A nanobody against N-glycosidase YbiA

Let us begin with a phenylalanine on a helix of our target, N-glycosidase YbiA. Its ring forms an oily patch with a leucine and an isoleucine from a neighboring helix, and charged side chains lie alongside. This is where our nanobody sits. None of these binders has been made or assayed, so every structure and binding effect is a prediction.

The target: MSLIKFYRNNDSYGYLSNFAPYGFSLGDVFWPTVEHYFQAAKFLDQTVKLSILQTQSPMEAAKTGRDRRNKLRDDWESIKDDVMRVAVFNKFSQNKEIGQLLLATNDAHLVEHTSNDSYWADGGDGSGKNMLGLILMETRELLKIQLIK

The starting nanobody: EVQLVESGGGVVQPGGSLRLSCAASGFTVSYHAMYWYRQAAGIERELIASILADGTTVYVKSVKGRFTISRDNSENTMYLQMNSLRAEDTGLYYCAKRRPNSGGAGGSLRDDLYYWGQGTLVTVSS

Computed backbone of the complex, before any changes:
């Protein structure tokens, strides 16, 4: 067994971070990071989505996406995992270098390690859900079946 | 209460076609990733196809070009169109959806991380 803990986008596993600068296209729209897409997906209002898309950093996208003045879509909590699945799959499938790095983690357990988040990450003490880690491992399996068949 | 009900299995000759259905309740199929697995006798279930919320599809090599996954939102149903069937396609076919908030050990193959249907049997024989 191996275990990979990641958090910051500038370390050796930083490419796993939603803040990492590996963008992807969905339709005619290019999203600079997973974070931009994830935060924009919270809203049905196209003006809000565009403002998030146009932020210069994933930190600014996150701040805009947490702005309570913008009306969150009513079904957000029921769809947010699948929004993340779409973003993560497209990030790694459209960026071959990091797609290969993700595949090279083989069967390793992937954990977003931070005390700042107990849903997407492990909560720092391992008590969190680690949903981003789970979605990364799901994406790794999808990439494997596309390549090895 | 999420429920998945597969149908459409049967006995066909090699080269034949079947269309499997996965009728869903308790969620909207177009908003969630969904999966087709199959299980041949004596083998673990294997993932054969997936459709993500954005409509992106992924297939194992052995079925790519022969099988097509699709959805019909008005019927809240996912489909698997299976063409050019082969003897090695024989097995029990399941649809699956990931449980929400399902933290756990790595790998997406743990049964307790998914909602499953009951399965529908496909037999390809001469």
């Amino acid at each position: 067994m191996s275990l990979i803990k990641f958090y910051r986008n500038n370390d050796s596993y930083g490419y796993l971070s939603n803040f990492a600068p590996y963008g992807f296209s969905l339709g005619d729209v290019f999203w600079p990071t997973v974070e931009h897409y994830f935060q924009a997906a919270k809203f049905l209002d196209q003006t809000v989505k565009l403002s998030i898309l146009q932020t210069q950093s994933p930190m600014e996208a996150a701040k805009t996406g947490r702005d309570r003045r913008n009306k969150l879509r009513d079904d957000w909590e029921s769809i947010k995992d699948d929004v993340m699945r779409v973003a993560v799959f497209n990030k790694f499938s459209q960026n071959k270098e990091i797609g290969q790095l993700l595949l090279a983690t083989n069967d390793a357990h992937l954990v977003e390690h931070t005390s700042n988040d107990s849903y997407w990450a492990d909560g720092g003490d391992g008590s969190g859900k680690n949903m981003l880690g789970l979605i990364l491992m799901e994406t790794r399996e999808l990439l494997k079946i596309q390549l090895i068949k | 209460e999420v429920q998945l009900v597969e149908s459409g299995g049967g006995v066909v000759q090699p080269g034949g076609s079947l269309r499997l259905s996965c009728a869903a309740s308790g969620f909207t199929v177009s908003y969630h990733a969904m999966y087709w697995y199959r299980q041949a006798a004596g083998i673990e279930r294997e993932l054969i196809a997936s459709i993500l919320a954005d409509g992106t599809t992924v297939y194992v090599k052995s079925v790519k070009g022969r099988f097509t996954i699709s959805r019909d939102n008005s019927e809240n149903t996912m489909y698997l169109q299976m063409n050019s069937l082969r003897a090695e396609d024989t097995g029990l076919y399941y649809c699956a959806k990931r449980r929400p908030n399902s933290g756990g050990a790595g790998g997406s193959l743990r049964d307790d991380l998914y909602y499953w249907g009951q399965g529908t049997l496909v037999t390809v024989s001469s």

We number sequentially along each chain, without an antibody scheme. The phenylalanine is target F89, covered by the binder's CDR2. CDR1 meets target I79 and D82, while CDR3 reaches R85, Y119, K129 and E138. Each round modifies the best design so far, the parent.

1. We start with S30→R/S102→A, and by the model the binder is about as likely to bind as before. Position 30, in CDR1, has no lasting contact as serine or arginine. Position 102, in CDR3, only grazes target M131 and L134, with or without its hydroxyl. We keep the parent.

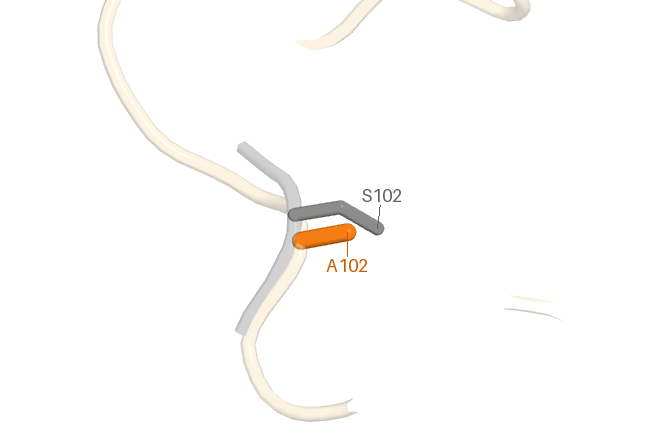
S102→A, with the old side chain gray and the new one orange; target residues, blue in other close-ups, are too distant to appear. The close-ups each come from a single predicted structure, whose polar contacts are dashed; the description keeps to bonds found in a majority of the models.

2. A53→T makes binding far less likely in the model. This CDR2 alanine lightly touches target D82 and V86, and with threonine the binder cannot be placed reliably. Perhaps a branched side chain needs more room than the loop has against this helix.

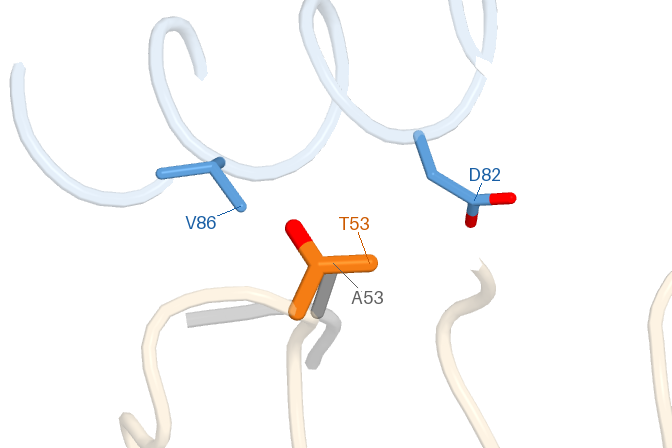
A53→T beside target D82 and V86.

3. With Y31→F, the predicted chance of binding hardly moves. Either ring rests against target I79, suggesting that the hydroxyl of this CDR1 tyrosine adds little. The replacement is not carried forward.

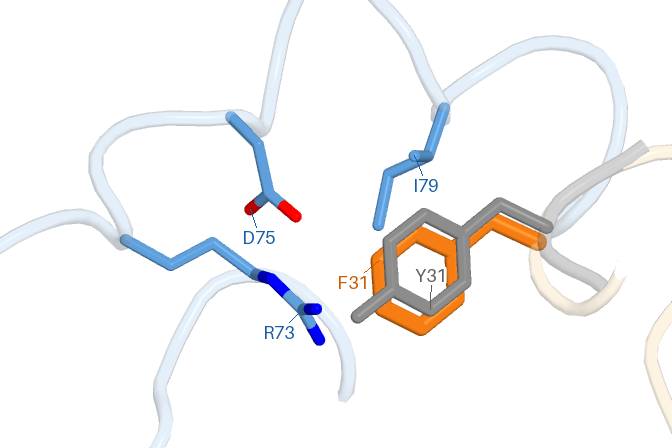
Y31→F with target R73, D75 and I79.

4. Next comes V58→S/S108→Y, which the model finds far less likely to bind. In the parent, V58 of CDR2 nestles among target F89, L142, I145 and Q146, while S108 of CDR3 has no stable partner. The variant has no dependable pose. A small polar serine would cover that oily patch poorly, but we cannot separate its effect from the tyrosine's.

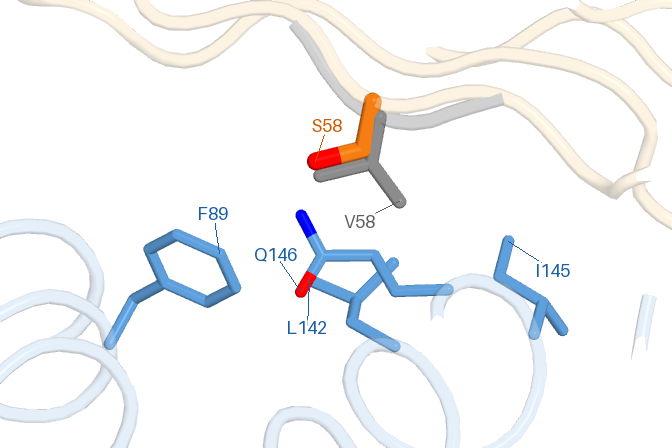
V58→S laid onto the parent's pose, with target F89, L142, I145 and Q146.

5. R98→P, in CDR3, is more likely to bind, by the model. The binder's arginine forms a salt bridge with target E138, but also lies against target R85, positive beside positive. Proline gives up the bridge and keeps the packing on R85. Relief from repulsion plausibly outweighs the loss, and a stiffer loop base may help. This becomes the parent.

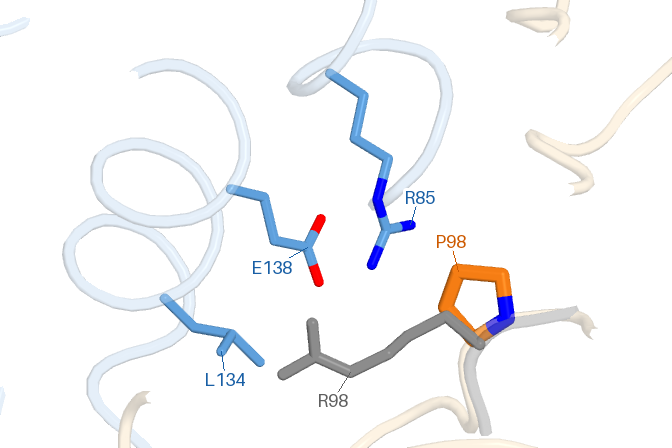
R98→P with target R85, L134 and E138.

6. After A105→L, predicted binding is much less likely. This CDR3 alanine has no persistent contact to lose, and the leucine variant yields no trustworthy complex. The contacts leave the result unexplained.

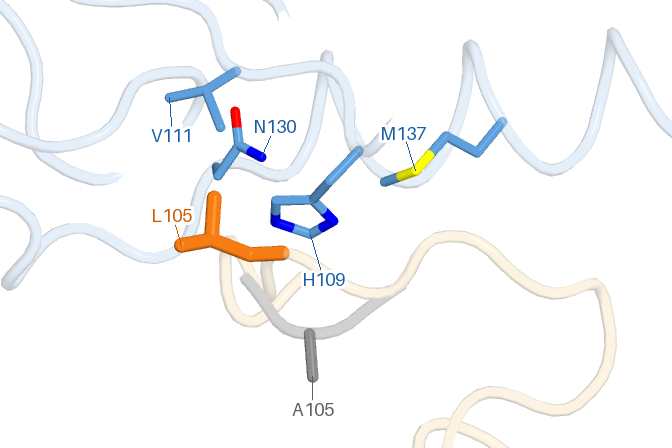
A105→L laid onto the parent's pose, near target H109, V111, N130 and M137.

7. V58→L lowers the modelled likelihood of binding. In this parent the valine lies against target F89 and I145; leucine keeps F89 but trades I145 for L142. Binder Y35 also gains a hydrogen bond to target E138, without rescuing the design. Both side chains at 58 are hydrophobic, so shape is the likelier problem, and valine stays.

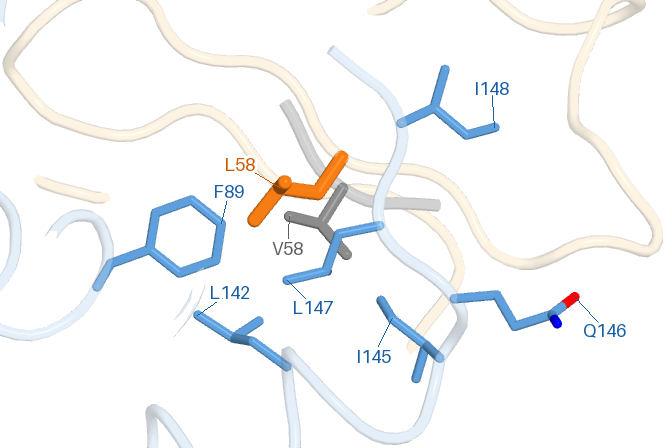
V58→L among target F89, L142 and I145 through I148.

8. The pair A53→P/D54→G is far less likely to bind, according to the model. In the parent's CDR2, A53 brushes target D82 and V86, and D54 leans on V86. The variant finds no convincing position. Proline restricts the backbone, while glycine loosens it and removes a side chain, so either could upset this turn.

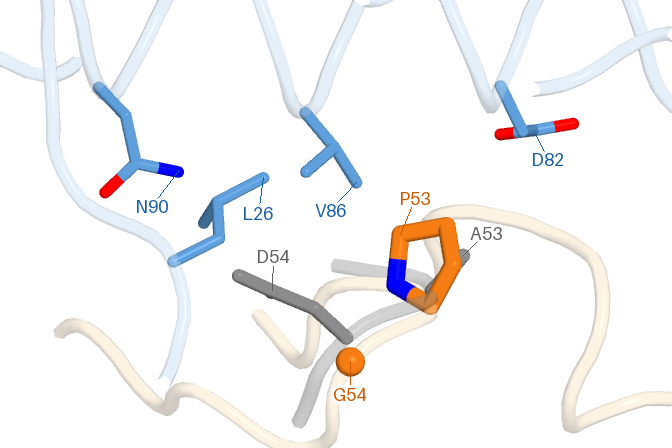
A53→P/D54→G laid onto the parent's pose, with target L26, D82, V86 and N90.

9. For P100→Y, the model gives a much lower chance of binding. The proline only skims target D81, and the variant's placement is uncertain. We may be losing a residue that shapes CDR3, or adding a ring too large for the space.

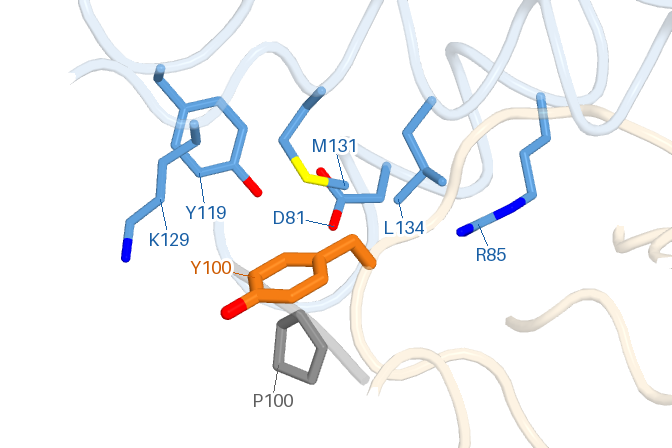
P100→Y laid onto the parent's pose, with target residues including D81, R85 and Y119.

10. Y35→V, in CDR1, leaves the binder far less likely to bind in the prediction. The tyrosine just reaches target R85 and E138, and with valine no reliable pose emerges. Such light contact hardly explains the loss, though the ring may support the neighboring loops.

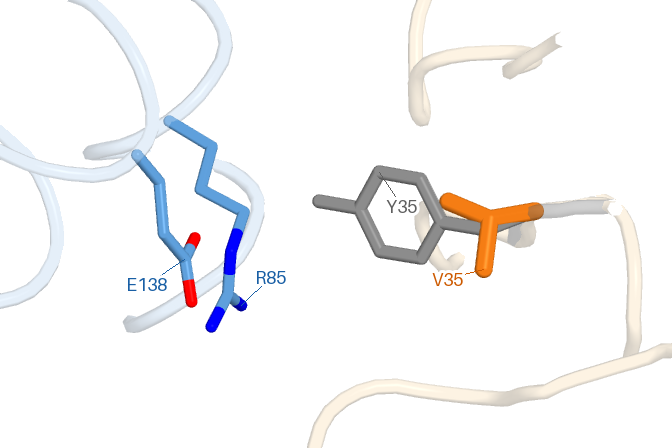
Y35→V laid onto the parent's pose, beside target R85 and E138.

11. Now take A105→P: by the model, binding becomes more likely. Where alanine has no regular partner, proline settles against S127 in a target loop. Since leucine fares so badly here, added hydrophobic bulk is an unlikely explanation; proline's compact ring may instead hold CDR3 in a suitable bend. We carry it forward with P98.

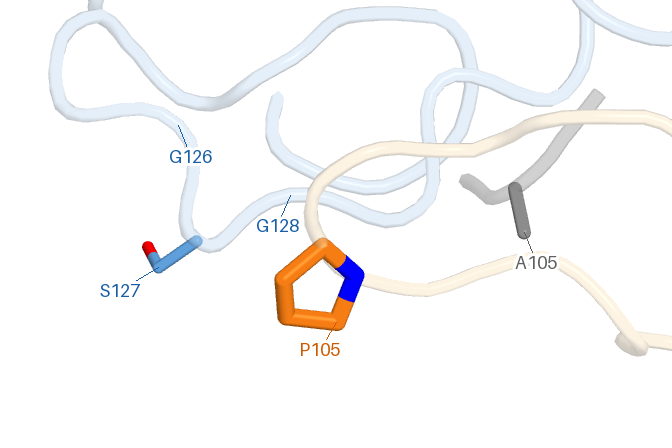
A105→P with target G126, S127 and G128, the old binder laid onto the new pose.

12. On this parent, V58→L is predicted to be far less likely to bind. Leucine retains target F89 and L142 but exchanges I145 and Q146 for L147 and I148. Elsewhere, binder T56, K61 and N101 lose their packing against target F89, K149 and Y119, respectively. One extra carbon seems to disturb the fit well beyond its own patch.

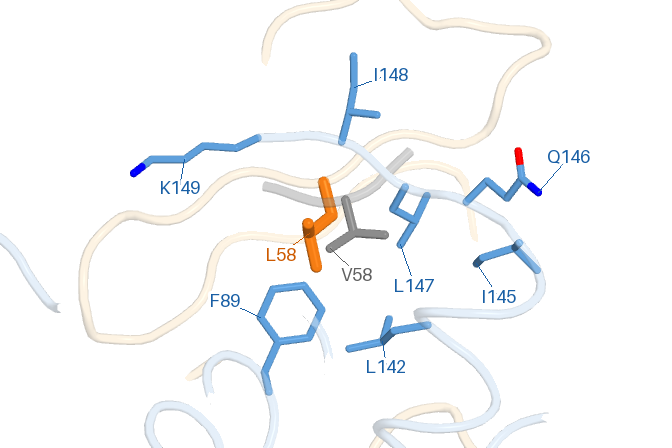
V58→L with target F89, L142 and I145 through K149.

13. G107→F sharply reduces the computed likelihood of binding. This CDR3 glycine lightly meets target H109, L134 and M137, whereas phenylalanine holds no consistent contact. The binder shifts, its G104 loses a backbone hydrogen bond with target K129, and its L109 leaves target E138. The loop probably needs glycine's size or flexibility to lie close.

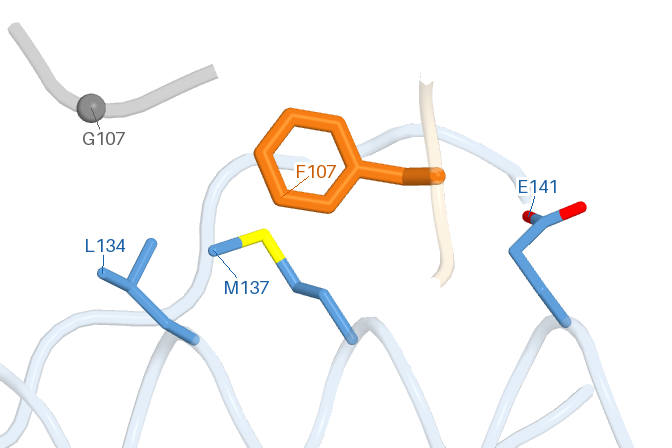
G107→F with target L134, M137 and E141, the old binder laid onto the new pose.

14. With S50→K, in CDR2, the model considers binding much less likely. Serine makes only glancing contact with target L142, and the lysine variant has no credible placement. Target E138 and E141 might seem inviting partners, but a long, charged chain may not fit beside the hydrophobic patch.

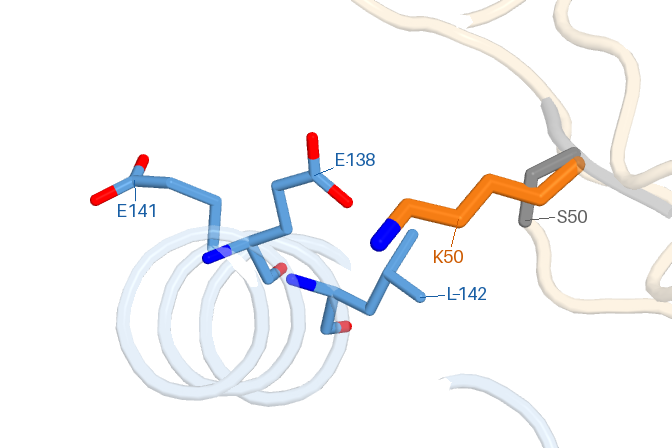
S50→K laid onto the parent's pose, near target E138, E141 and L142.

15. G104→S/L113→Y, both in CDR3, gives a design more likely to bind, by the model. Serine preserves glycine's backbone hydrogen bond with target K129. Where leucine merely grazes target L134, tyrosine packs against L134 and E138 and hydrogen-bonds to R85. Binder Y35 also gains packing and a hydrogen bond with target E138. A ring tipped with a hydroxyl suits this partly oily, partly charged surface, although neither replacement is tried alone. Both enter the parent.

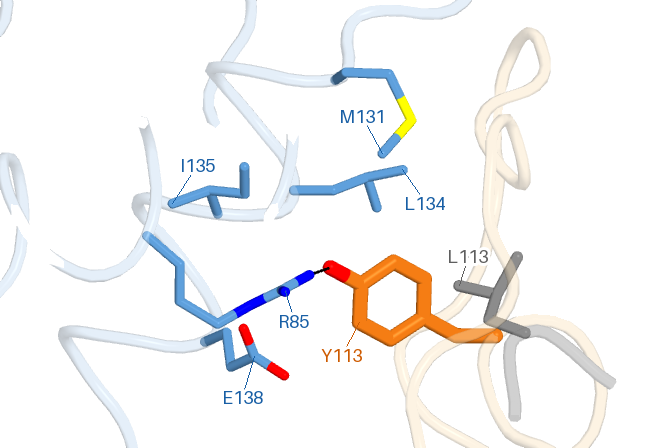
L113→Y with target R85, M131, L134, I135 and E138.

16. S104→E leaves the binder about as likely to bind, in the model. The backbone hydrogen bond to target K129 disappears, as does the bond from binder Y114 to target E138. The contacts do not show why this costs so little, but neither bond appears essential. We keep serine.

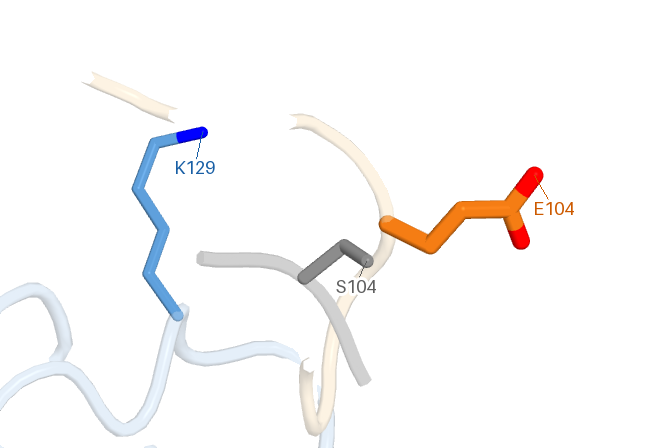
S104→E beside target K129.

The best design overall comes from round 15 and carries R98→P/G104→S/A105→P/L113→Y. By the model, it is far more likely to bind than the starting nanobody, and its interface is predicted with confidence.

Its sequence: EVQLVESGGGVVQPGGSLRLSCAASGFTVSYHAMYWYRQAAGIERELIASILADGTTVYVKSVKGRFTISRDNSENTMYLQMNSLRAEDTGLYYCAKPRPNSGSPGGSLRDDYYYWGQGTLVTVSS

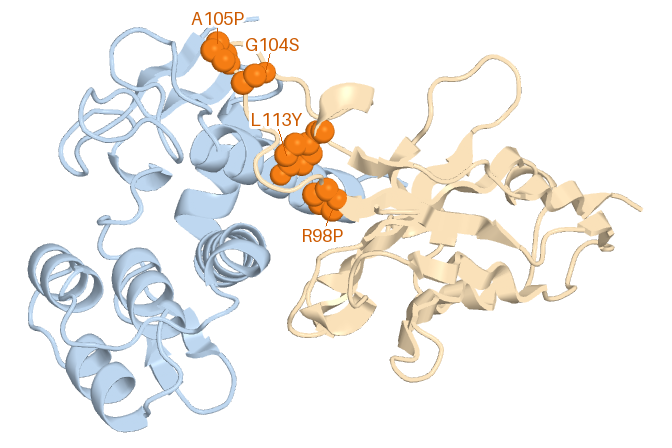
The final complex, with the target pale blue, the binder pale orange and side chains that differ from the start as orange spheres.

So what does this target want? At its hydrophobic patch of F89, L142 and I145, the predictions favor a compact valine at binder position 58, surrounded by L47, L52, T56 and V60. Target D82 takes hydrogen bonds from binder H32 and the backbone of A33. Around target R85 and E138, the favored binder has an uncharged proline at 98 and tyrosines at 35 and 113, which both pack and hydrogen-bond. Along the target loop from G126 to K129, it has proline at 105, while 104 tolerates serine or glutamate.

The predictions argue against a positive charge beside target R85, leucine at binder positions 58 or 105, and larger side chains at 50, 53, 100 or 107. Those last four scarcely touch the target, which reminds us that a light contact need not mean room to grow.